Designing a minibinder against a divergent AAA domain protein

An asparagine sits at the end of a helix on our target, with small hydrophobic residues just before it and a loop just after. The target is a divergent AAA domain protein from Fusobacteriales, possibly a single domain of it. Every structure and outcome here is a computed prediction, untested by experiment.

Here is the target: MNNRIKFLVSSSENQYLERKSARIEPLDILKHLVAFANADGGSLVIGVEDNGEVTGFNTSKAHKIEEFKNISLVKLKDTPLLAKYEIFDVKNKNKEEDKILVISVEPVYDKVIKSYDNNVYF

And here is our starting binder, 64 residues long: SEFDDPELAGLPPEERERIRRERLYRRLYELARMKKENHENGTLTPEEEQQVRDEIIRIVLALA

The two are predicted to dock like this:
Amino acid sequence: MNNRIKFLVSSSENQYLERKSARIEPLDILKHLVAFANADGGSLVIGVEDNGEVTGFNTSKAHKIEEFKNISLVKLKDTPLLAKYEIFDVKNKNKEEDKILVISVEPVYDKVIKSYDNNVYF
Amino acid sequence: SEFDDPELAGLPPEERERIRRERLYRRLYELARMKKENHENGTLTPEEEQQVRDEIIRIVLALA
Repeated sequence: MNNRIKFLVSSSENQYLERKSARIEPLDILKHLVAFANADGGSLVIGVEDNGEVTGFNTSKAHKIEEFKNISLVKLKDTPLLAKYEIFDVKNKNKEEDKILVISVEPVYDKVIKSYDNNVYF
Repeated sequence: SEFDDPELAGLPPEERERIRRERLYRRLYELARMKKENHENGTLTPEEEQQVRDEIIRIVLALA
């Protein structure tokens, strides 16, 4: 657990790992998940800044974890992504108890995953 | 940028966007075919695999 958290927070971002603040609009993560599915899979870490700073979900203007978890299942009408959701208990930058969310997406080889530009259906 | 094409200048904005998206989807389907062939048959070098993955990601983000 500690080694996995250290990896998620400390590793360089690349085509397999992205980090986002929980202040990002939840719908804005959808394009990153679709990109991973079309490419070679990957993980999106919510609650960690680009520079590795752990802001979690208790920071000002953070969106709720549930809003991020629902995006791939609810916002893709025709092709739900195979996503794994992991929540880790962490210490944030203020040394307080907090959480981070990891969304991992498997690659898709038999089709191109699309999202609708103007229409996201529930 | 590689997706900014001077041939599109002078077209109505809606027509430029339609052509841009068509070109991006065409390239994405080509890359998806290469990715599938590589998965099944190992047709790409590691460098080519990285280039294909990077381009797919860039195109999907540009289409968003």

That asparagine is target N38. The binder's third helix lies along target K31 through D40 and reaches Q15 and Y16, while its second helix faces target Y109, V112 and K114. We compare each design with the best so far, the incumbent.

We begin with Y to H at position 29, A to I at position 32 and Q to P at position 50. The tyrosine rests on target V112 and hydrogen bonds to K114, while the alanine and glutamine graze target V112 and Q15. Predicted binding is far down, and no reliable complex emerges. Proline may disrupt the helix, though we cannot separate the changes.

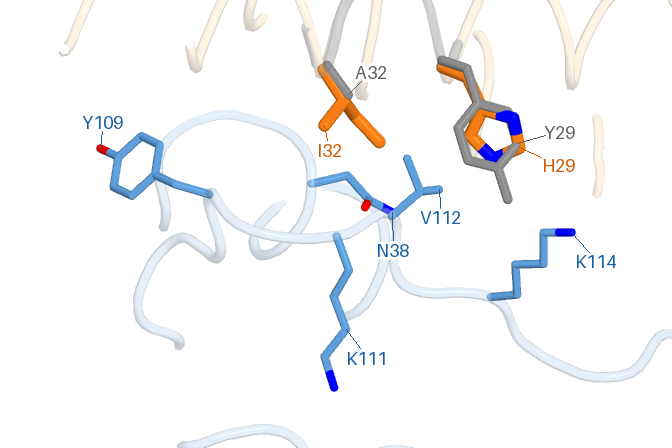
Y to H at position 29 and A to I at position 32 are overlaid on the earlier pose, old side chains gray, new ones orange, and target residues including V112 and K114 blue. In every panel, a dashed line is a polar contact in that particular model; some don't hold up in repeat predictions, and the text doesn't count them.

Next come R to T at position 21, L to R at position 28 and R to I at position 53. Respectively, the old residues brush target D117, lean on V112, and bond with Y16 and D40. Predicted affinity stands far below the incumbent's, with the binder's placement uncertain. Losing both a hydrophobic contact and a salt bridge could explain it.

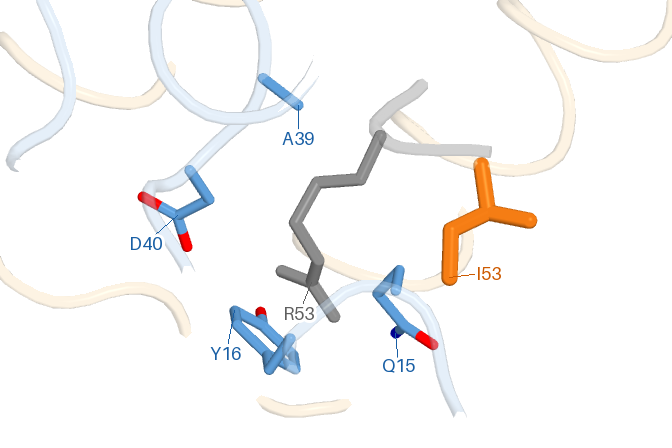
R to I at position 53 is overlaid near target Y16 and D40.

Now take K to M at position 36, H to T at position 39 and V to E at position 60. The first two sit by target Y109, and the valine against target V34, A35 and N38. The model expects binding to fall sharply and finds no convincing arrangement. That largely nonpolar patch probably resists a carboxylate.

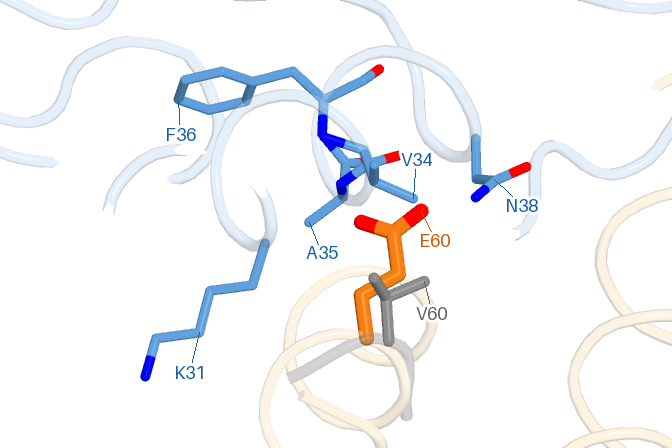
V to E at position 60 is overlaid near target V34, A35 and N38.

Consider K to Q at position 35, where the lysine hydrogen bonds to the target backbone at N38, A39 and V108. Computed binding is far down, without a dependable pose. In this setting, the shorter, neutral glutamine apparently cannot replace those bonds.

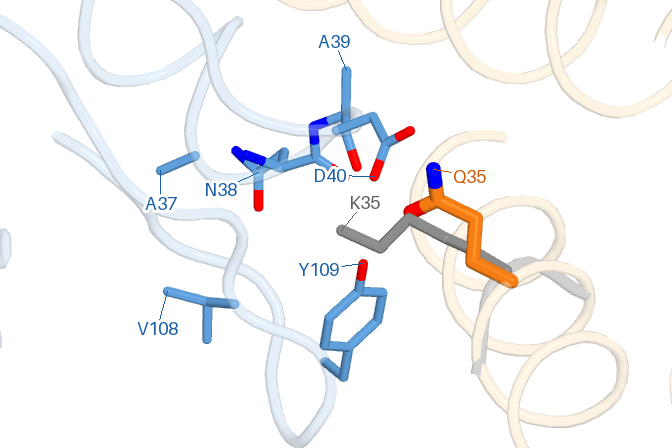
K to Q at position 35 is overlaid near target N38, A39 and V108.

At the binder's tip we have A to L at position 64, where the alanine touches target K31. Modelled affinity stands far above the incumbent's, so this design takes over. Leucine keeps that contact and reaches target V34 and Y116, while binder L61 gains target A35. The larger side chain probably covers hydrophobic surface that alanine leaves open.

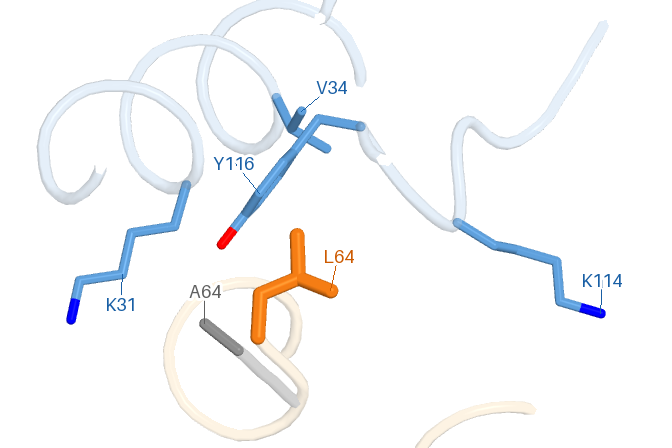
A to L at position 64 appears with target K31, V34 and Y116.

With leucine in place, we try R to Q at position 53 and D to R at position 54. Here the old arginine only rests against target D40, and the aspartate has no steady partner. The model expects binding to rise, and both changes carry forward. Binder Q53 hydrogen bonds to the target backbone at Q15, D40 and G41, and binder R54 lies against target Q15. The amide seems well suited to that backbone, but either change could be responsible.

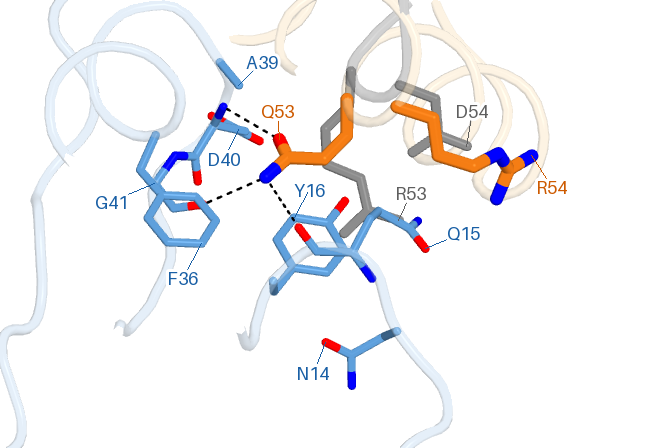
R to Q at position 53 and D to R at position 54 appear with target Q15, D40 and G41.

Then come Q to M at position 50, which touches target Q15, and Q to R at position 53, which makes those backbone bonds. Predicted binding is far down. Methionine only skims target Q15, and binder R54 loses that residue. The new arginine bonds to target Q15 and G41 but misses the D40 backbone. A looser fit around these loops is the likely cost.

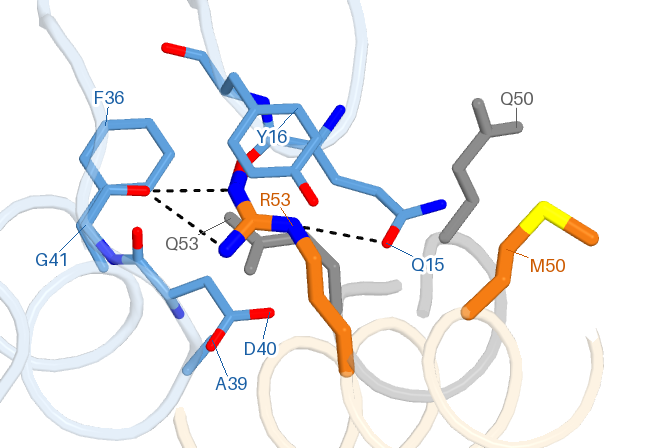
Q to M at position 50 and Q to R at position 53 appear with target Q15 and D40.

Take E to K at position 49, Q to I at position 53 and V to A at position 60. The glutamate grazes target Y16, the glutamine bonds to backbone, and the valine covers target V34, A35 and N38. Computed affinity stands far below the incumbent's. Lysine gains a salt bridge to target D40, but isoleucine cannot make the side-chain hydrogen bonds, and alanine reaches only target A35. The losses presumably outweigh the gain.

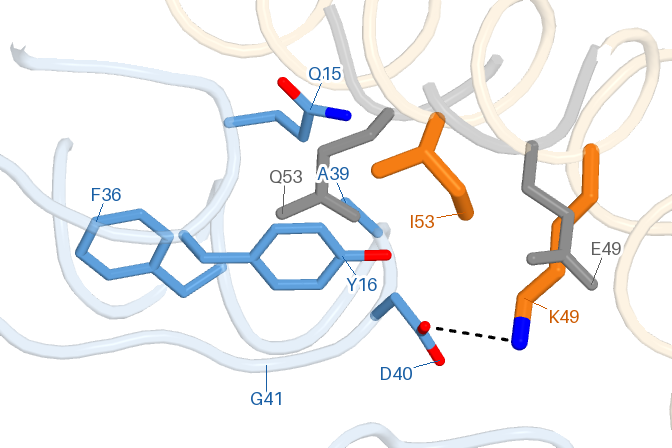
E to K at position 49 and Q to I at position 53 appear with target Y16 and D40.

Now we pair P to E at position 6, which has no steady contact, with K to Q at position 35, whose lysine bonds to the target backbone at A37 through A39 and V108. The model expects binding to fall steeply. Glutamine bonds to target D40's backbone instead, and binder R54, I57 and L64 each lose a contact, suggesting a shift across the interface.

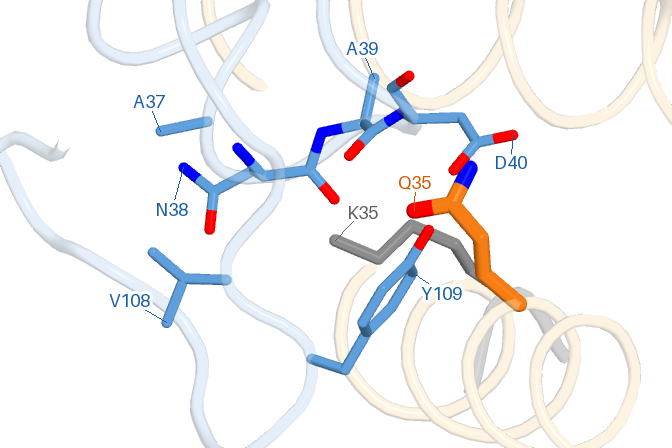
K to Q at position 35 appears with target A39, D40 and Y109.

What about K to Q at position 35 alone, replacing that same backbone-bonding lysine? Predicted binding is far down, with no trustworthy pose. So the glutamine is enough to do the damage in this incumbent.

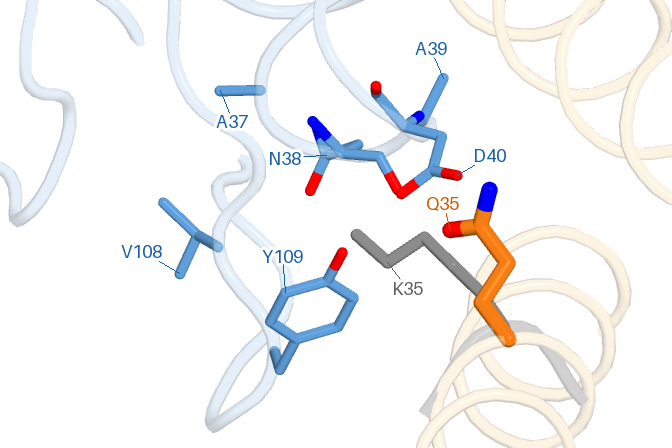
K to Q at position 35 is overlaid near target A37, N38 and V108.

Next is I to M at position 57, where isoleucine nestles among target Q15, A35 and F36. Modelled affinity stands far below the incumbent's, and the docking is uncertain. A compact, branched side chain may fit here better than a long, flexible one.

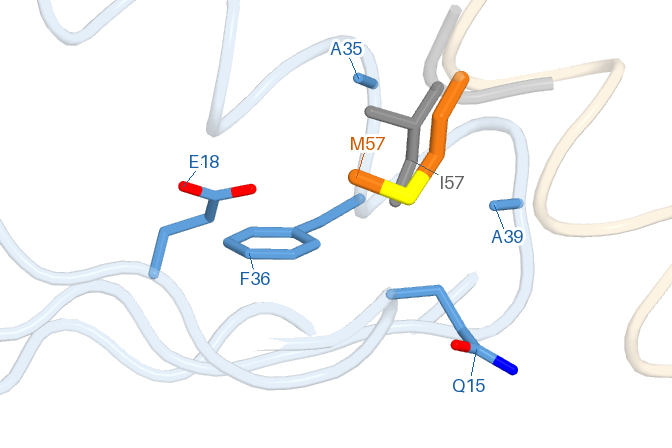
I to M at position 57 appears with target Q15, A35 and F36.

Another design combines D to E at position 5, Y to E at position 29 and L to F at position 61. The aspartate has no steady contact, the tyrosine meets target V112 and K114, and the leucine meets target K31 and H32. The model expects binding to fall a long way and cannot place the binder securely. Lost aromatic packing or crowding by phenylalanine could each contribute.

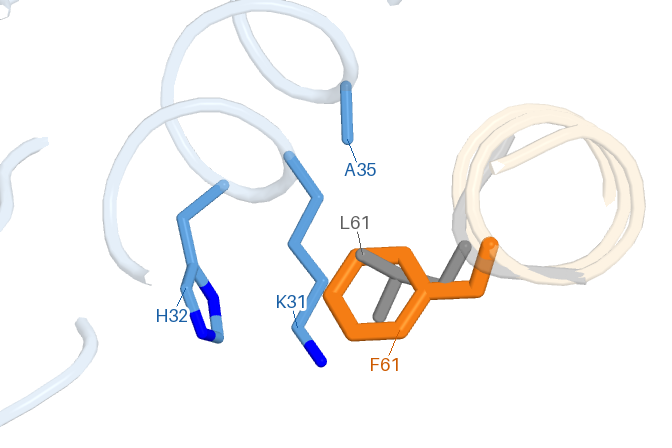
L to F at position 61 appears with target K31, H32 and A35.

Consider H to L at position 39, I to L at position 56 and V to I at position 60. The histidine touches target Y109, and the other two flank target N38. Computed binding is far down, with no settled complex. The fit around the asparagine may be sensitive to shape, though losing histidine could matter too.

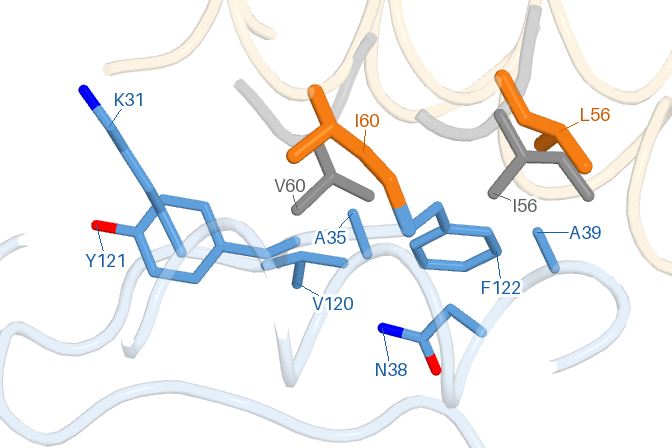
I to L at position 56 and V to I at position 60 appear with target A35, N38 and A39.

Back at the tip is L to M at position 64, where leucine contacts target K31, V34 and Y116. Predicted affinity stands about level with the incumbent's, and leucine stays. Methionine keeps target K31 and V34 without Y116, suggesting that the tyrosine contact is dispensable.

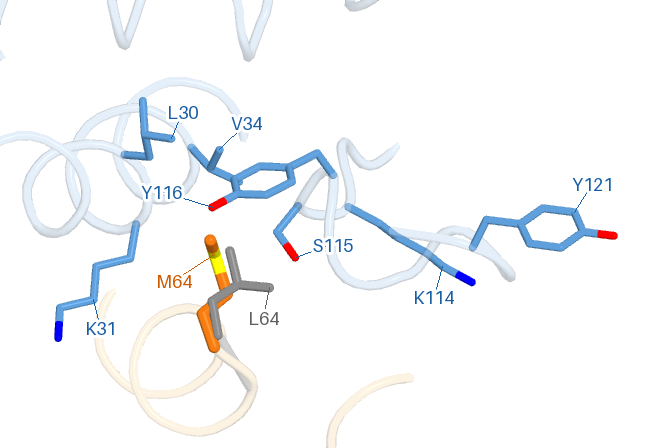
L to M at position 64 appears with target K31, V34 and Y116.

Now come K to Y at position 36 and Q to S at position 50, which rest on target Y109 and Q15 respectively. The model expects binding to fall heavily. Tyrosine still meets target Y109, and serine hydrogen bonds to target Q15, so the contacts do not explain this result.

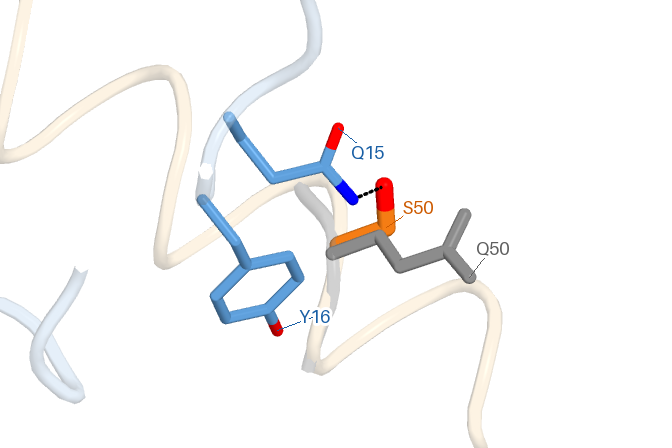
Q to S at position 50 appears with target Q15 and Y16.

Take K to W at position 35, replacing the lysine that bonds to the backbone around target N38. Predicted binding is far down, without a credible pose. The rigid ring is probably too bulky to reproduce those bonds.

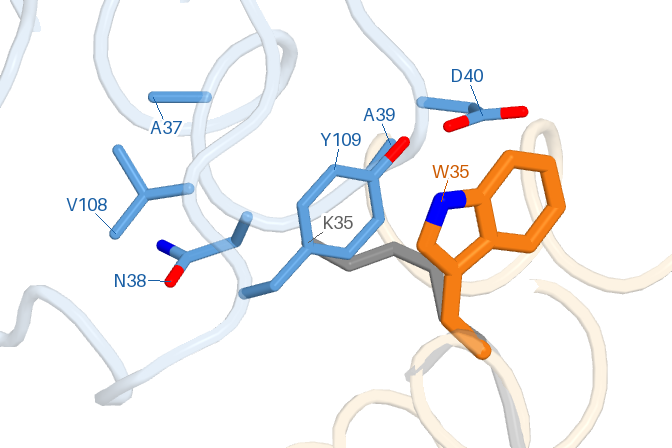
K to W at position 35 is overlaid near target N38, A39 and Y109.

Then we have Y to T at position 25, K to S at position 36 and L to R at position 61. The first two touch target K114 and Y109, and the leucine touches target K31 and H32. Modelled affinity stands far below the incumbent's, and the placement is unreliable. The smaller residues may lose packing, and target K31 may repel arginine.

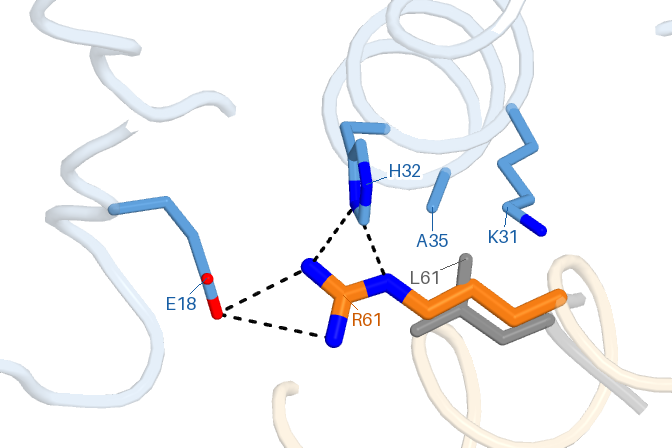
L to R at position 61 appears with target K31 and H32.

Consider K to Q at position 35, E to K at position 49 and V to T at position 60. The lysine bonds to target backbone, the glutamate brushes target Y16, and the valine covers target V34, A35 and N38. The model expects binding to rise, and all three changes are kept. Binder Q35 bonds to the target backbone at N38, A39 and D40. Binder T60 keeps target V34 and A35 while hydrogen bonding to N38. Binder K49 only grazes the target, and binder Y29 loses target K114. Since the glutamine alone scores poorly, its companions apparently compensate, perhaps through threonine's new bond, but no design isolates that.

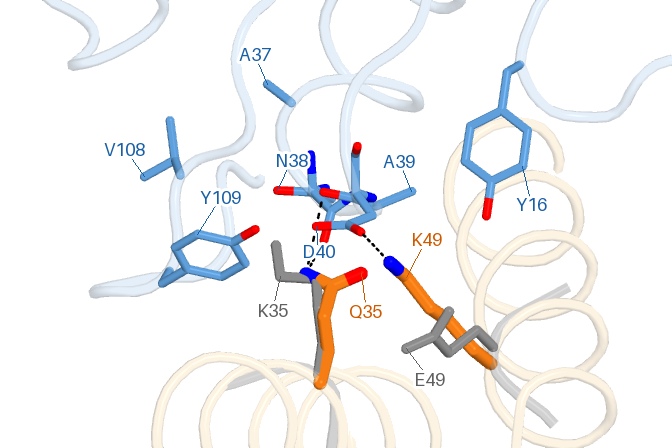
K to Q at position 35 and E to K at position 49 appear with target Y16, N38 and D40.

From there we try H to R at position 39, beside target Y109, and L to A at position 61, against target K31, H32 and A35. Predicted binding is far down, with no clear docking. Alanine probably leaves that stretch of helix uncovered, although arginine may share the blame.

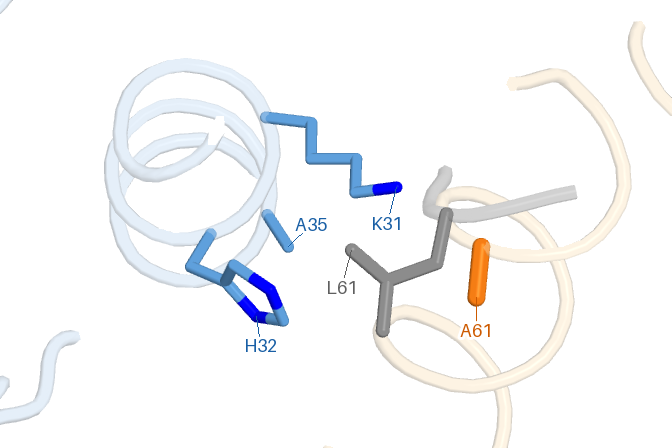
L to A at position 61 is overlaid near target K31, H32 and A35.

The best design overall carries Q35, K49, Q53, R54, T60 and L64. It has a confidently modelled interface and is predicted to bind far better than the start.

Here is its sequence: SEFDDPELAGLPPEERERIRRERLYRRLYELARMQKENHENGTLTPEEKQQVQREIIRITLALL

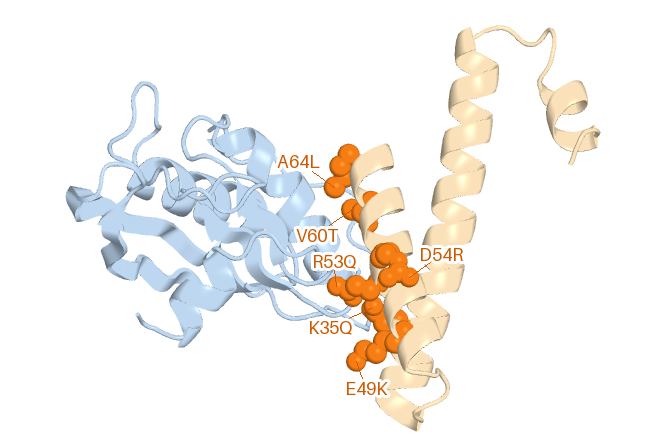
The whole complex shows the target in pale blue and the binder in pale orange, with side chains changed from the start as orange spheres.

So what does this target want? Along its helix from K31 to A35, the predictions favor well-fitted aliphatic side chains. The clearest evidence is for leucine or methionine at binder position 64 and isoleucine at 57. Binder I56 and L61 also look worth keeping, as do binder Y25, L28, Y29, K36 and H39 over target Y109, V112 and K114, though these are only ever changed in combination.

Around target N38 and the loop after it, the predictions favor hydrogen bond donors: glutamine at binder position 53, alongside R54, and at position 35 either lysine or, when accompanied by K49 and T60, glutamine. They disfavor tryptophan at binder position 35, methionine at 57 and, less certainly, proline within the third helix or charged or very small side chains at 60 and 61.